A nanobody against an Arm DNA-binding domain: design review of the binding site

The site on this target sets two chemical demands at once. Greasy side chains from a β-strand and a helix form a shallow patch that rewards burying hydrophobic groups, yet the patch is ringed by an acid, a histidine and exposed strand backbone, all of which need polar partners or at least no insult. A binder has to fill the first without upsetting the second. The target is an Arm DNA-binding domain-containing protein from Bacteroidaceae, and the binder is a nanobody. Every structure and every binding effect described here was computed, not measured, and may be mistaken.

Target sequence: MKTNRSTFSILFYPNTSKIKKSGACPIVGRITVDGKNTTFSTGLEIMPDDWDNQTGTAKGQSKESVTINKQIEKLRNEISSHYNNMVQ

Starting nanobody sequence: QVQLQESGGGLEQAGDSLRLSCAASGLTFSLAVAGWFRQAPGKEREFVAYIDLDDGSTYYTNSVKGRFTISRDNAKNTVYLQMNSLKPEDTAVYYCARGFGLGDLRRELSYKYWGQGTQVTVSS

Here is the predicted structure of the unmutated complex.
Amino acid sequence: MKTNRSTFSILFYPNTSKIKKSGACPIVGRITVDGKNTTFSTGLEIMPDDWDNQTGTAKGQSKESVTINKQIEKLRNEISSHYNNMVQ
Amino acid sequence: QVQLQESGGGLEQAGDSLRLSCAASGLTFSLAVAGWFRQAPGKEREFVAYIDLDDGSTYYTNSVKGRFTISRDNAKNTVYLQMNSLKPEDTAVYYCARGFGLGDLRRELSYKYWGQGTQVTVSS
Repeated sequence: MKTNRSTFSILFYPNTSKIKKSGACPIVGRITVDGKNTTFSTGLEIMPDDWDNQTGTAKGQSKESVTINKQIEKLRNEISSHYNNMVQ
Repeated sequence: QVQLQESGGGLEQAGDSLRLSCAASGLTFSLAVAGWFRQAPGKEREFVAYIDLDDGSTYYTNSVKGRFTISRDNAKNTVYLQMNSLKPEDTAVYYCARGFGLGDLRRELSYKYWGQGTQVTVSS
């Protein structure tokens, strides 16, 4: 029985360092494994005021917000599944 | 949704060259690494090479060093394997793979997305 585990987390956030002329920011995913980070582009963007930093999700129930949140959860599930397969 | 398609395989003679391509489609998000693996008849699939898709750094298994070159064209979402000085021992189905850059990149388990493979046959 293993007594030690790798730590694993994913954070999504709008990258306000890359704000576009429209005011939208690309949403970035940050994967942390054992204290080491890697980031990736989600291919999504959002106005910073439409992002909820506490929940790490888009605010509200608009079609756009629901679509963004659905895509983020799909990515979270795919990456988490992949990590779990790697560490068994 | 994400699909990887290898192409460029074929029948070559020892000493010849061949270039494989791997085009990705259905990718709405970025991936950090791409790799090539190969499986000879009756053998387990083995690592050939990987490339970091952001900075272009590469790593090769010893048996292909100096002969094979992995490269990328990010604008076309395509990864290549240039295979020079081919040997009969290079005969295999070649698979491209992509991943998030997690774990040991020489391991199959570190790659989430895989192509269906392209056959390379090298006659003596």

Residues are numbered sequentially along each chain, not by an antibody scheme. On the target, I31, V33, F40, I79 and M86 supply most of the greasy surface, with E78 and H82 on the helix beside it and S41 at the end of the strand. In the starting design, CDR1 of the binder placed F29 against the target's T42 and L75, and S30 hydrogen-bonded with S41. From CDR3, F100 and L102 covered I31, with F100 also reaching I79 and L102 reaching M86, while K112 lay against H82 and Y113 hydrogen-bonded to E78. That design was the first template.

The first step made the mutation A to P at position 32, in CDR1. The result is expected to be a much stronger binder, and P32 became part of the template. A32 had no steady contact with the target, and P32 made only light contact with T38 and T39. Contacts that slight do not explain so large a gain. Proline's stiffness may have helped hold the loop in shape, but that is an inference.

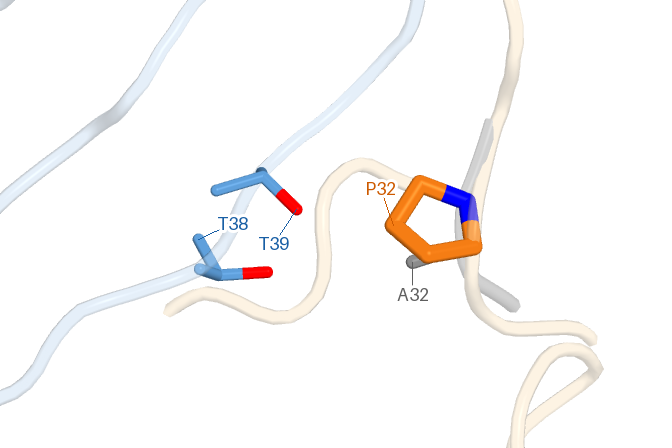
Close-up of A to P at position 32, with target residues T38 and T39 in blue, the old side chain in gray and the new one in orange. These views use one predicted model apiece and draw its polar contacts as dashes; only those that persist from model to model count as bonds in the text.

Next came S to K at position 30, also in CDR1. This mutation is expected to give a weaker binder, so the template kept S30. The serine had bonded to S41 of the target twice over, backbone to backbone and from its side chain to the S41 backbone. K30 kept the backbone pairing and still lay against S41, but the side-chain hydrogen bond was gone. Losing that bond probably accounts for at least part of the drop.

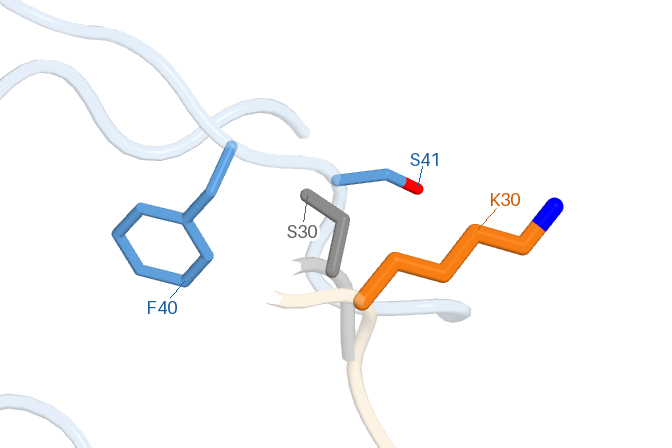
Close-up of S to K at position 30, with target residues F40 and S41.

The following step changed L to S at position 102, in CDR3. A much weaker binder is expected, and L102 stayed. The leucine had rested on I31 and M86 of the target, both hydrophobic. With serine the model found no placement it could trust, so no new contacts can be read. A small polar side chain is likely a poor replacement for a greasy one here.

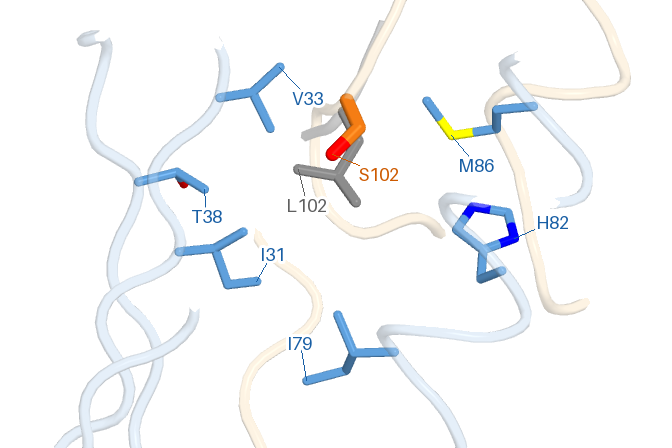
Close-up of L to S at position 102, the variant laid onto the earlier design's pose, with target residues I31, V33, T38, I79, H82 and M86.

At position 111, further along CDR3, Y was changed to D. The variant is expected to be a much weaker binder, and the template was left alone. Y111 had only brushed H82 of the target, and the aspartate version had no reliable modelled pose. The light contact does not explain a loss of this size; the tyrosine may matter in ways the contact list does not show.

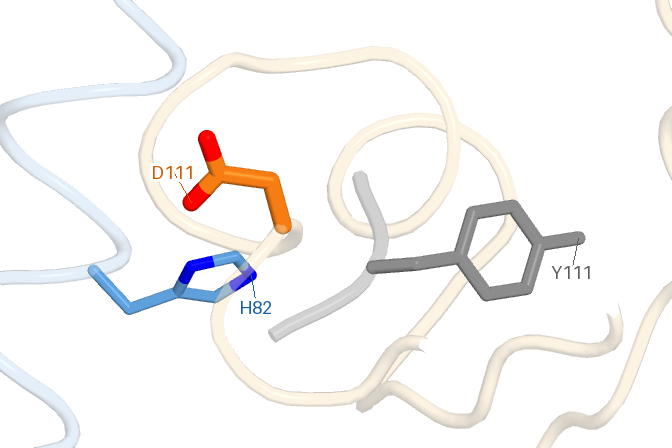
Close-up of Y to D at position 111, the variant laid onto the earlier design's pose, with target residue H82.

One residue earlier in the same loop, S was changed to R at position 110. This too is expected to be a much weaker binder, and S110 was retained. The serine had sat lightly near H82 and M86 of the target. Arginine is far larger and positively charged, and either property could be unwelcome there, but the arginine variant's pose was too uncertain to show which.

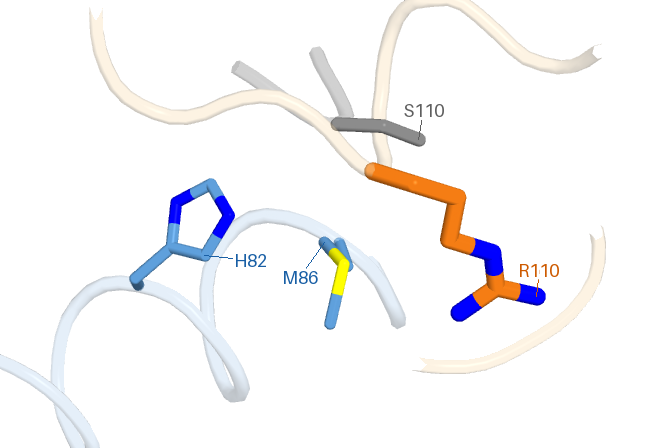
Close-up of S to R at position 110, with target residues H82 and M86.

Position 111 came up again, this time as Y to K. Once more, the mutation is expected to yield a much weaker binder, and Y111 remained in the template. Its slight contact with H82 gave way to a model with no dependable pose. Since a negative and a positive side chain both failed, the sign of the charge is unlikely to be the whole story; losing the aromatic ring is common to both.

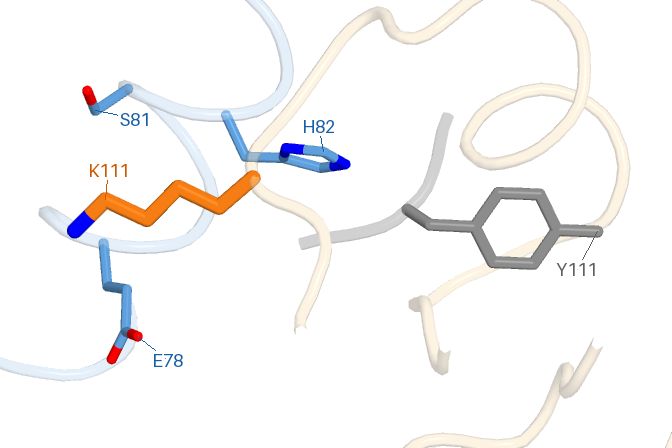
Close-up of Y to K at position 111, the variant laid onto the earlier design's pose, with target residues E78, S81 and H82.

The next mutation was S to D at position 110. It is expected to make a stronger binder, and D110 joined P32 in the template. Where S110 had made only passing contact with H82 and M86, D110 formed a hydrogen bond to H82 through its backbone. The acid may also suit a neighboring histidine, which can carry positive charge, though the model shows no side-chain bond between them.

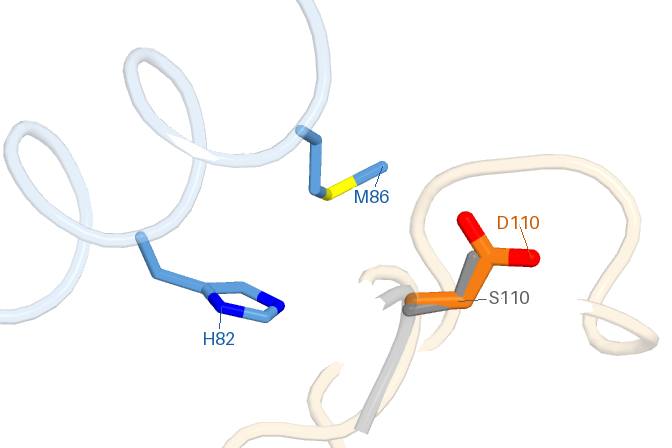
Close-up of S to D at position 110, with target residues H82 and M86.

S to K at position 30 was then repeated on this updated template. Again the change is expected to produce a weaker binder, so serine stayed. The contacts told the same story as before: the backbone pairing with the target's S41 survived, and the hydrogen bond from the S30 side chain to the S41 backbone did not. The penalty therefore did not depend on whether position 110 held serine or aspartate.

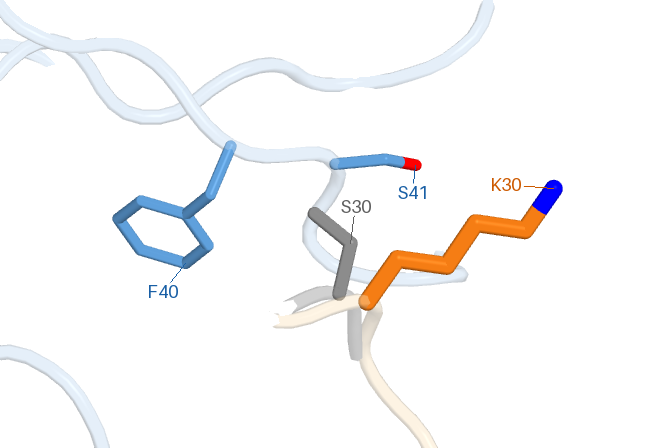
Close-up of S to K at position 30 on the updated template, with target residues F40 and S41.

At position 101, in CDR3, G was changed to P. The two designs are expected to bind about equally well, and the template kept G101. The glycine had only grazed T38 of the target, whereas P101 covered I31, T38 and F40. Elsewhere, S30 lost its backbone pairing and its packing with S41 while touching T42, F29 exchanged T42 for E78, and P32 reached F40. The new contacts may simply have paid for the lost ones.

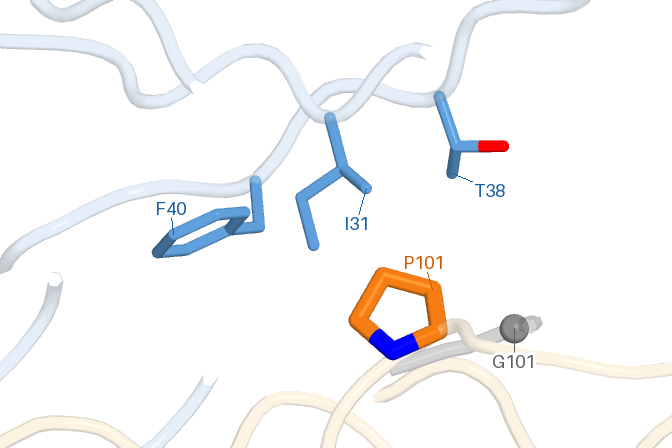
Close-up of G to P at position 101, with target residues I31, T38 and F40.

Attention returned to position 102 with L to W. A much weaker binder is expected, and the leucine was kept. On paper W102 touched more of the target, meeting I31, V33, I79, H82 and M86 where L102 had met I31 and M86. But the backbone hydrogen bond from D110 to H82 disappeared, and L109 made one to H82 instead. Tryptophan's bulk probably disturbed the loop, so wider contact did not mean better predicted binding.

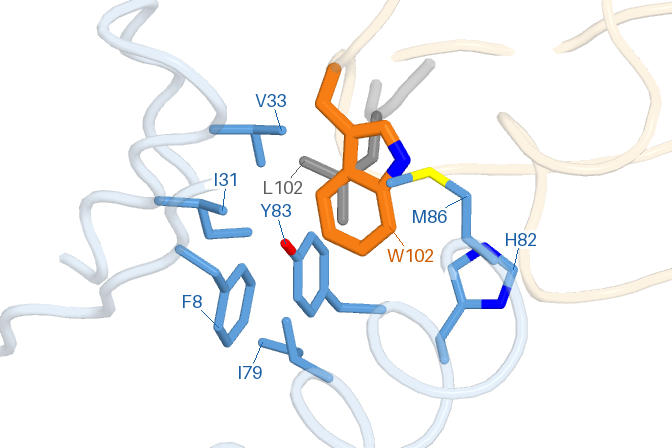
Close-up of L to W at position 102, with target residues F8, I31, V33, I79, H82, Y83 and M86.

The same position was then changed from L to A. This variant is also expected to be a much weaker binder, and L102 stayed in place. A102 kept contact with I31 and added V33 and Y83, but gave up M86, which L109 covered instead. The D110 backbone bond to H82 was lost here as well. Alanine is hydrophobic but small, and probably left the patch underfilled.

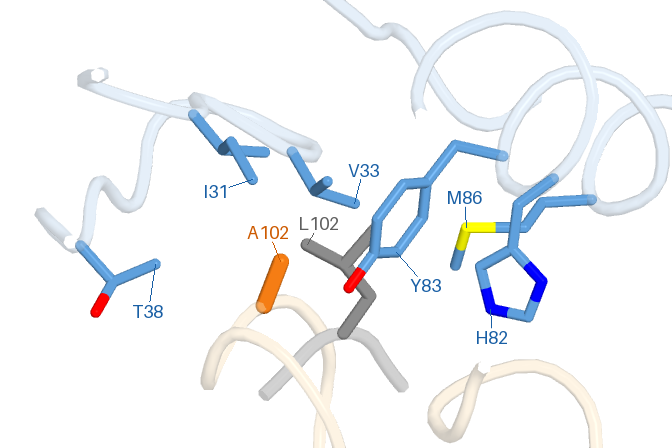
Close-up of L to A at position 102, with target residues I31, V33, T38, H82, Y83 and M86.

A further mutation at position 102 was L to I. The isoleucine design is expected to be a stronger binder, and I102 entered the template. It held on to the target's I31 and M86 and added V33 and H82. Isoleucine has the same size and greasiness as leucine but a different shape, which seems to fit this patch a little more fully.

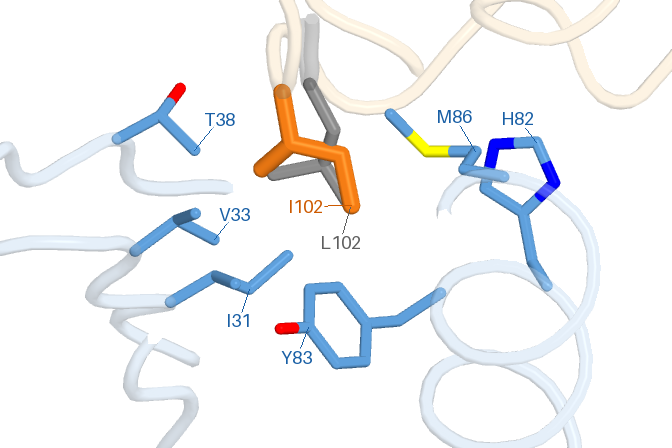
Close-up of L to I at position 102, with target residues I31, V33, T38, H82, Y83 and M86.

D to P at position 110 followed. It is expected to be a much weaker binder, and the aspartate was retained. The backbone hydrogen bond to H82 was still present in the model, L109 gained one of its own to H82 and lay against M86, and I102 let go of H82. These contacts do not account for so heavy a loss. The missing negative charge or proline's rigidity could be responsible, but nothing here separates them.

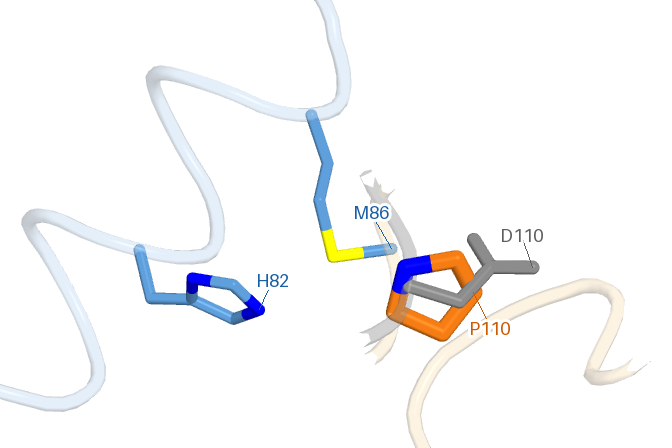
Close-up of D to P at position 110, with target residues H82 and M86.

Next door, L was changed to E at position 109. Little difference in binding is expected, and L109 was kept. The leucine had touched H82, N85 and M86 of the target only lightly, and E109 rested on M86. A side chain with so small a role could probably be exchanged, even for a charged one, at little cost.

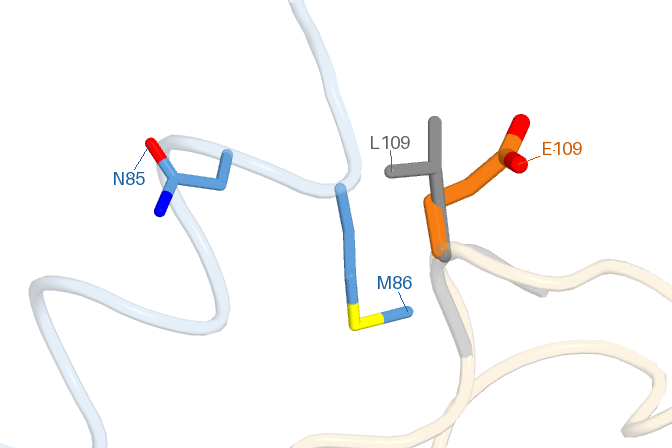
Close-up of L to E at position 109, with target residues N85 and M86.

The step after that changed F to I at position 100, in CDR3. The outcome is expected to be a much weaker binder, and F100 stayed. In the template the phenylalanine covered I31, F40 and I79 of the target, and its backbone hydrogen-bonded to T38. The isoleucine variant had no pose worth trusting. Isoleucine is greasy too, so hydrophobicity alone appears insufficient; the ring, or its size, is likely needed.

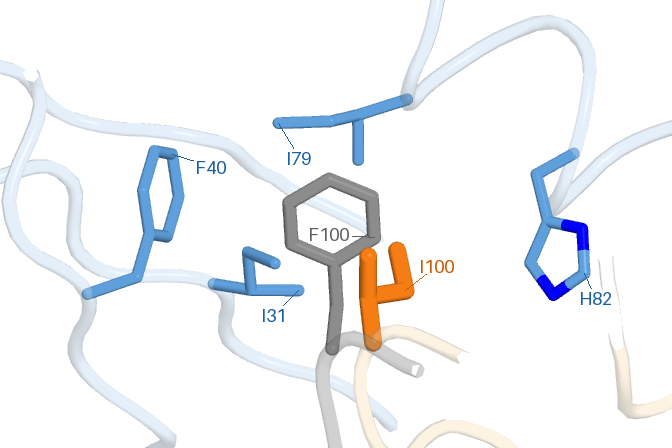
Close-up of F to I at position 100, with target residues I31, F40, I79 and H82.

F to W at position 100 was the next mutation. It is expected to give a stronger binder, and W100 became part of the template. The tryptophan preserved every contact of the phenylalanine, including the backbone bond to T38, and extended onto E78 and H82. A larger aromatic surface probably covers this part of the target better.

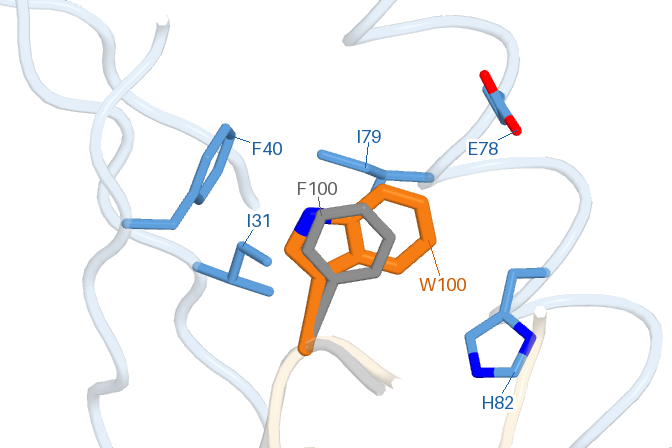
Close-up of F to W at position 100, with target residues I31, F40, E78, I79 and H82.

The last step changed W to Q at position 100. The glutamine version is expected to be a much weaker binder, so W100 was kept. The broad aromatic contact with I31, F40, E78, I79 and H82 could not be confirmed for Q100, whose modelled pose was unreliable. A polar, non-aromatic side chain is likely a poor match for a mostly greasy surface.

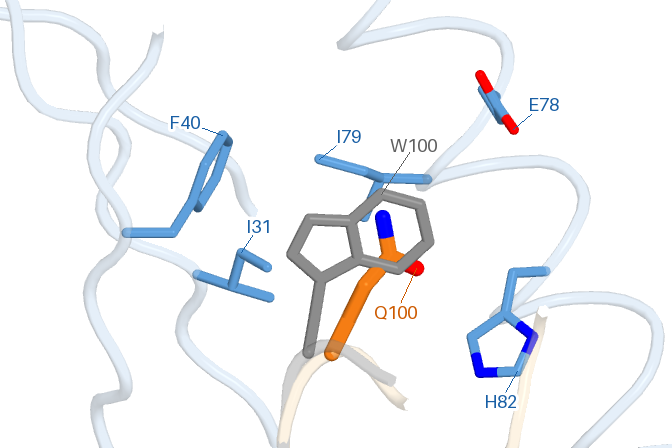
Close-up of W to Q at position 100, the variant laid onto the earlier design's pose, with target residues I31, F40, E78, I79 and H82.

The best design overall therefore carries four mutations, A32P, F100W, L102I and S110D, and is expected to be a much stronger binder than the starting nanobody.

Final nanobody sequence: QVQLQESGGGLEQAGDSLRLSCAASGLTFSLPVAGWFRQAPGKEREFVAYIDLDDGSTYYTNSVKGRFTISRDNAKNTVYLQMNSLKPEDTAVYYCARGWGIGDLRRELDYKYWGQGTQVTVSS

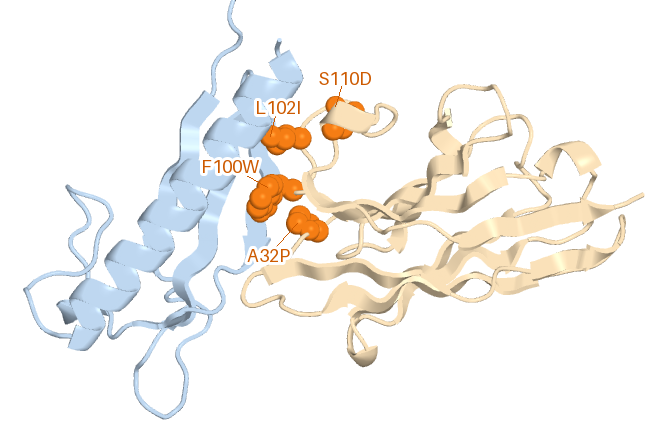
The whole final complex, with the target in pale blue, the binder in pale orange and the side chains that differ from the start as orange spheres.

For this target, the predictions favor a binder whose CDR3 fills the greasy patch with two well-chosen side chains. Position 100 wants a large aromatic: tryptophan over phenylalanine, with isoleucine and glutamine both poor. Position 102 wants a mid-sized, branched hydrophobic: isoleucine over leucine, while serine, alanine and tryptophan were all costly. At position 110, beside the target's H82, aspartate was favored over serine, and arginine and proline are best avoided. Tyrosine at 111 should stay, since neither charged replacement was tolerated, although its contacts do not say why.

In CDR1, a small serine at position 30 is worth keeping for its hydrogen bonds with S41; lysine was disfavored on both templates. Proline at 32 is favored over alanine, for reasons the contacts leave open. Positions 101 and 109 look more forgiving, each judged on a single substitution. F29, R107, K112 and Y113 also touch the target in the final model, with Y113 hydrogen-bonding to E78 and R107 to the backbone of M86, but none was varied, so their importance is untested. The broadest lesson is that adding contact is not enough: W102 touched more of the target than L102 and was still predicted to bind far less well.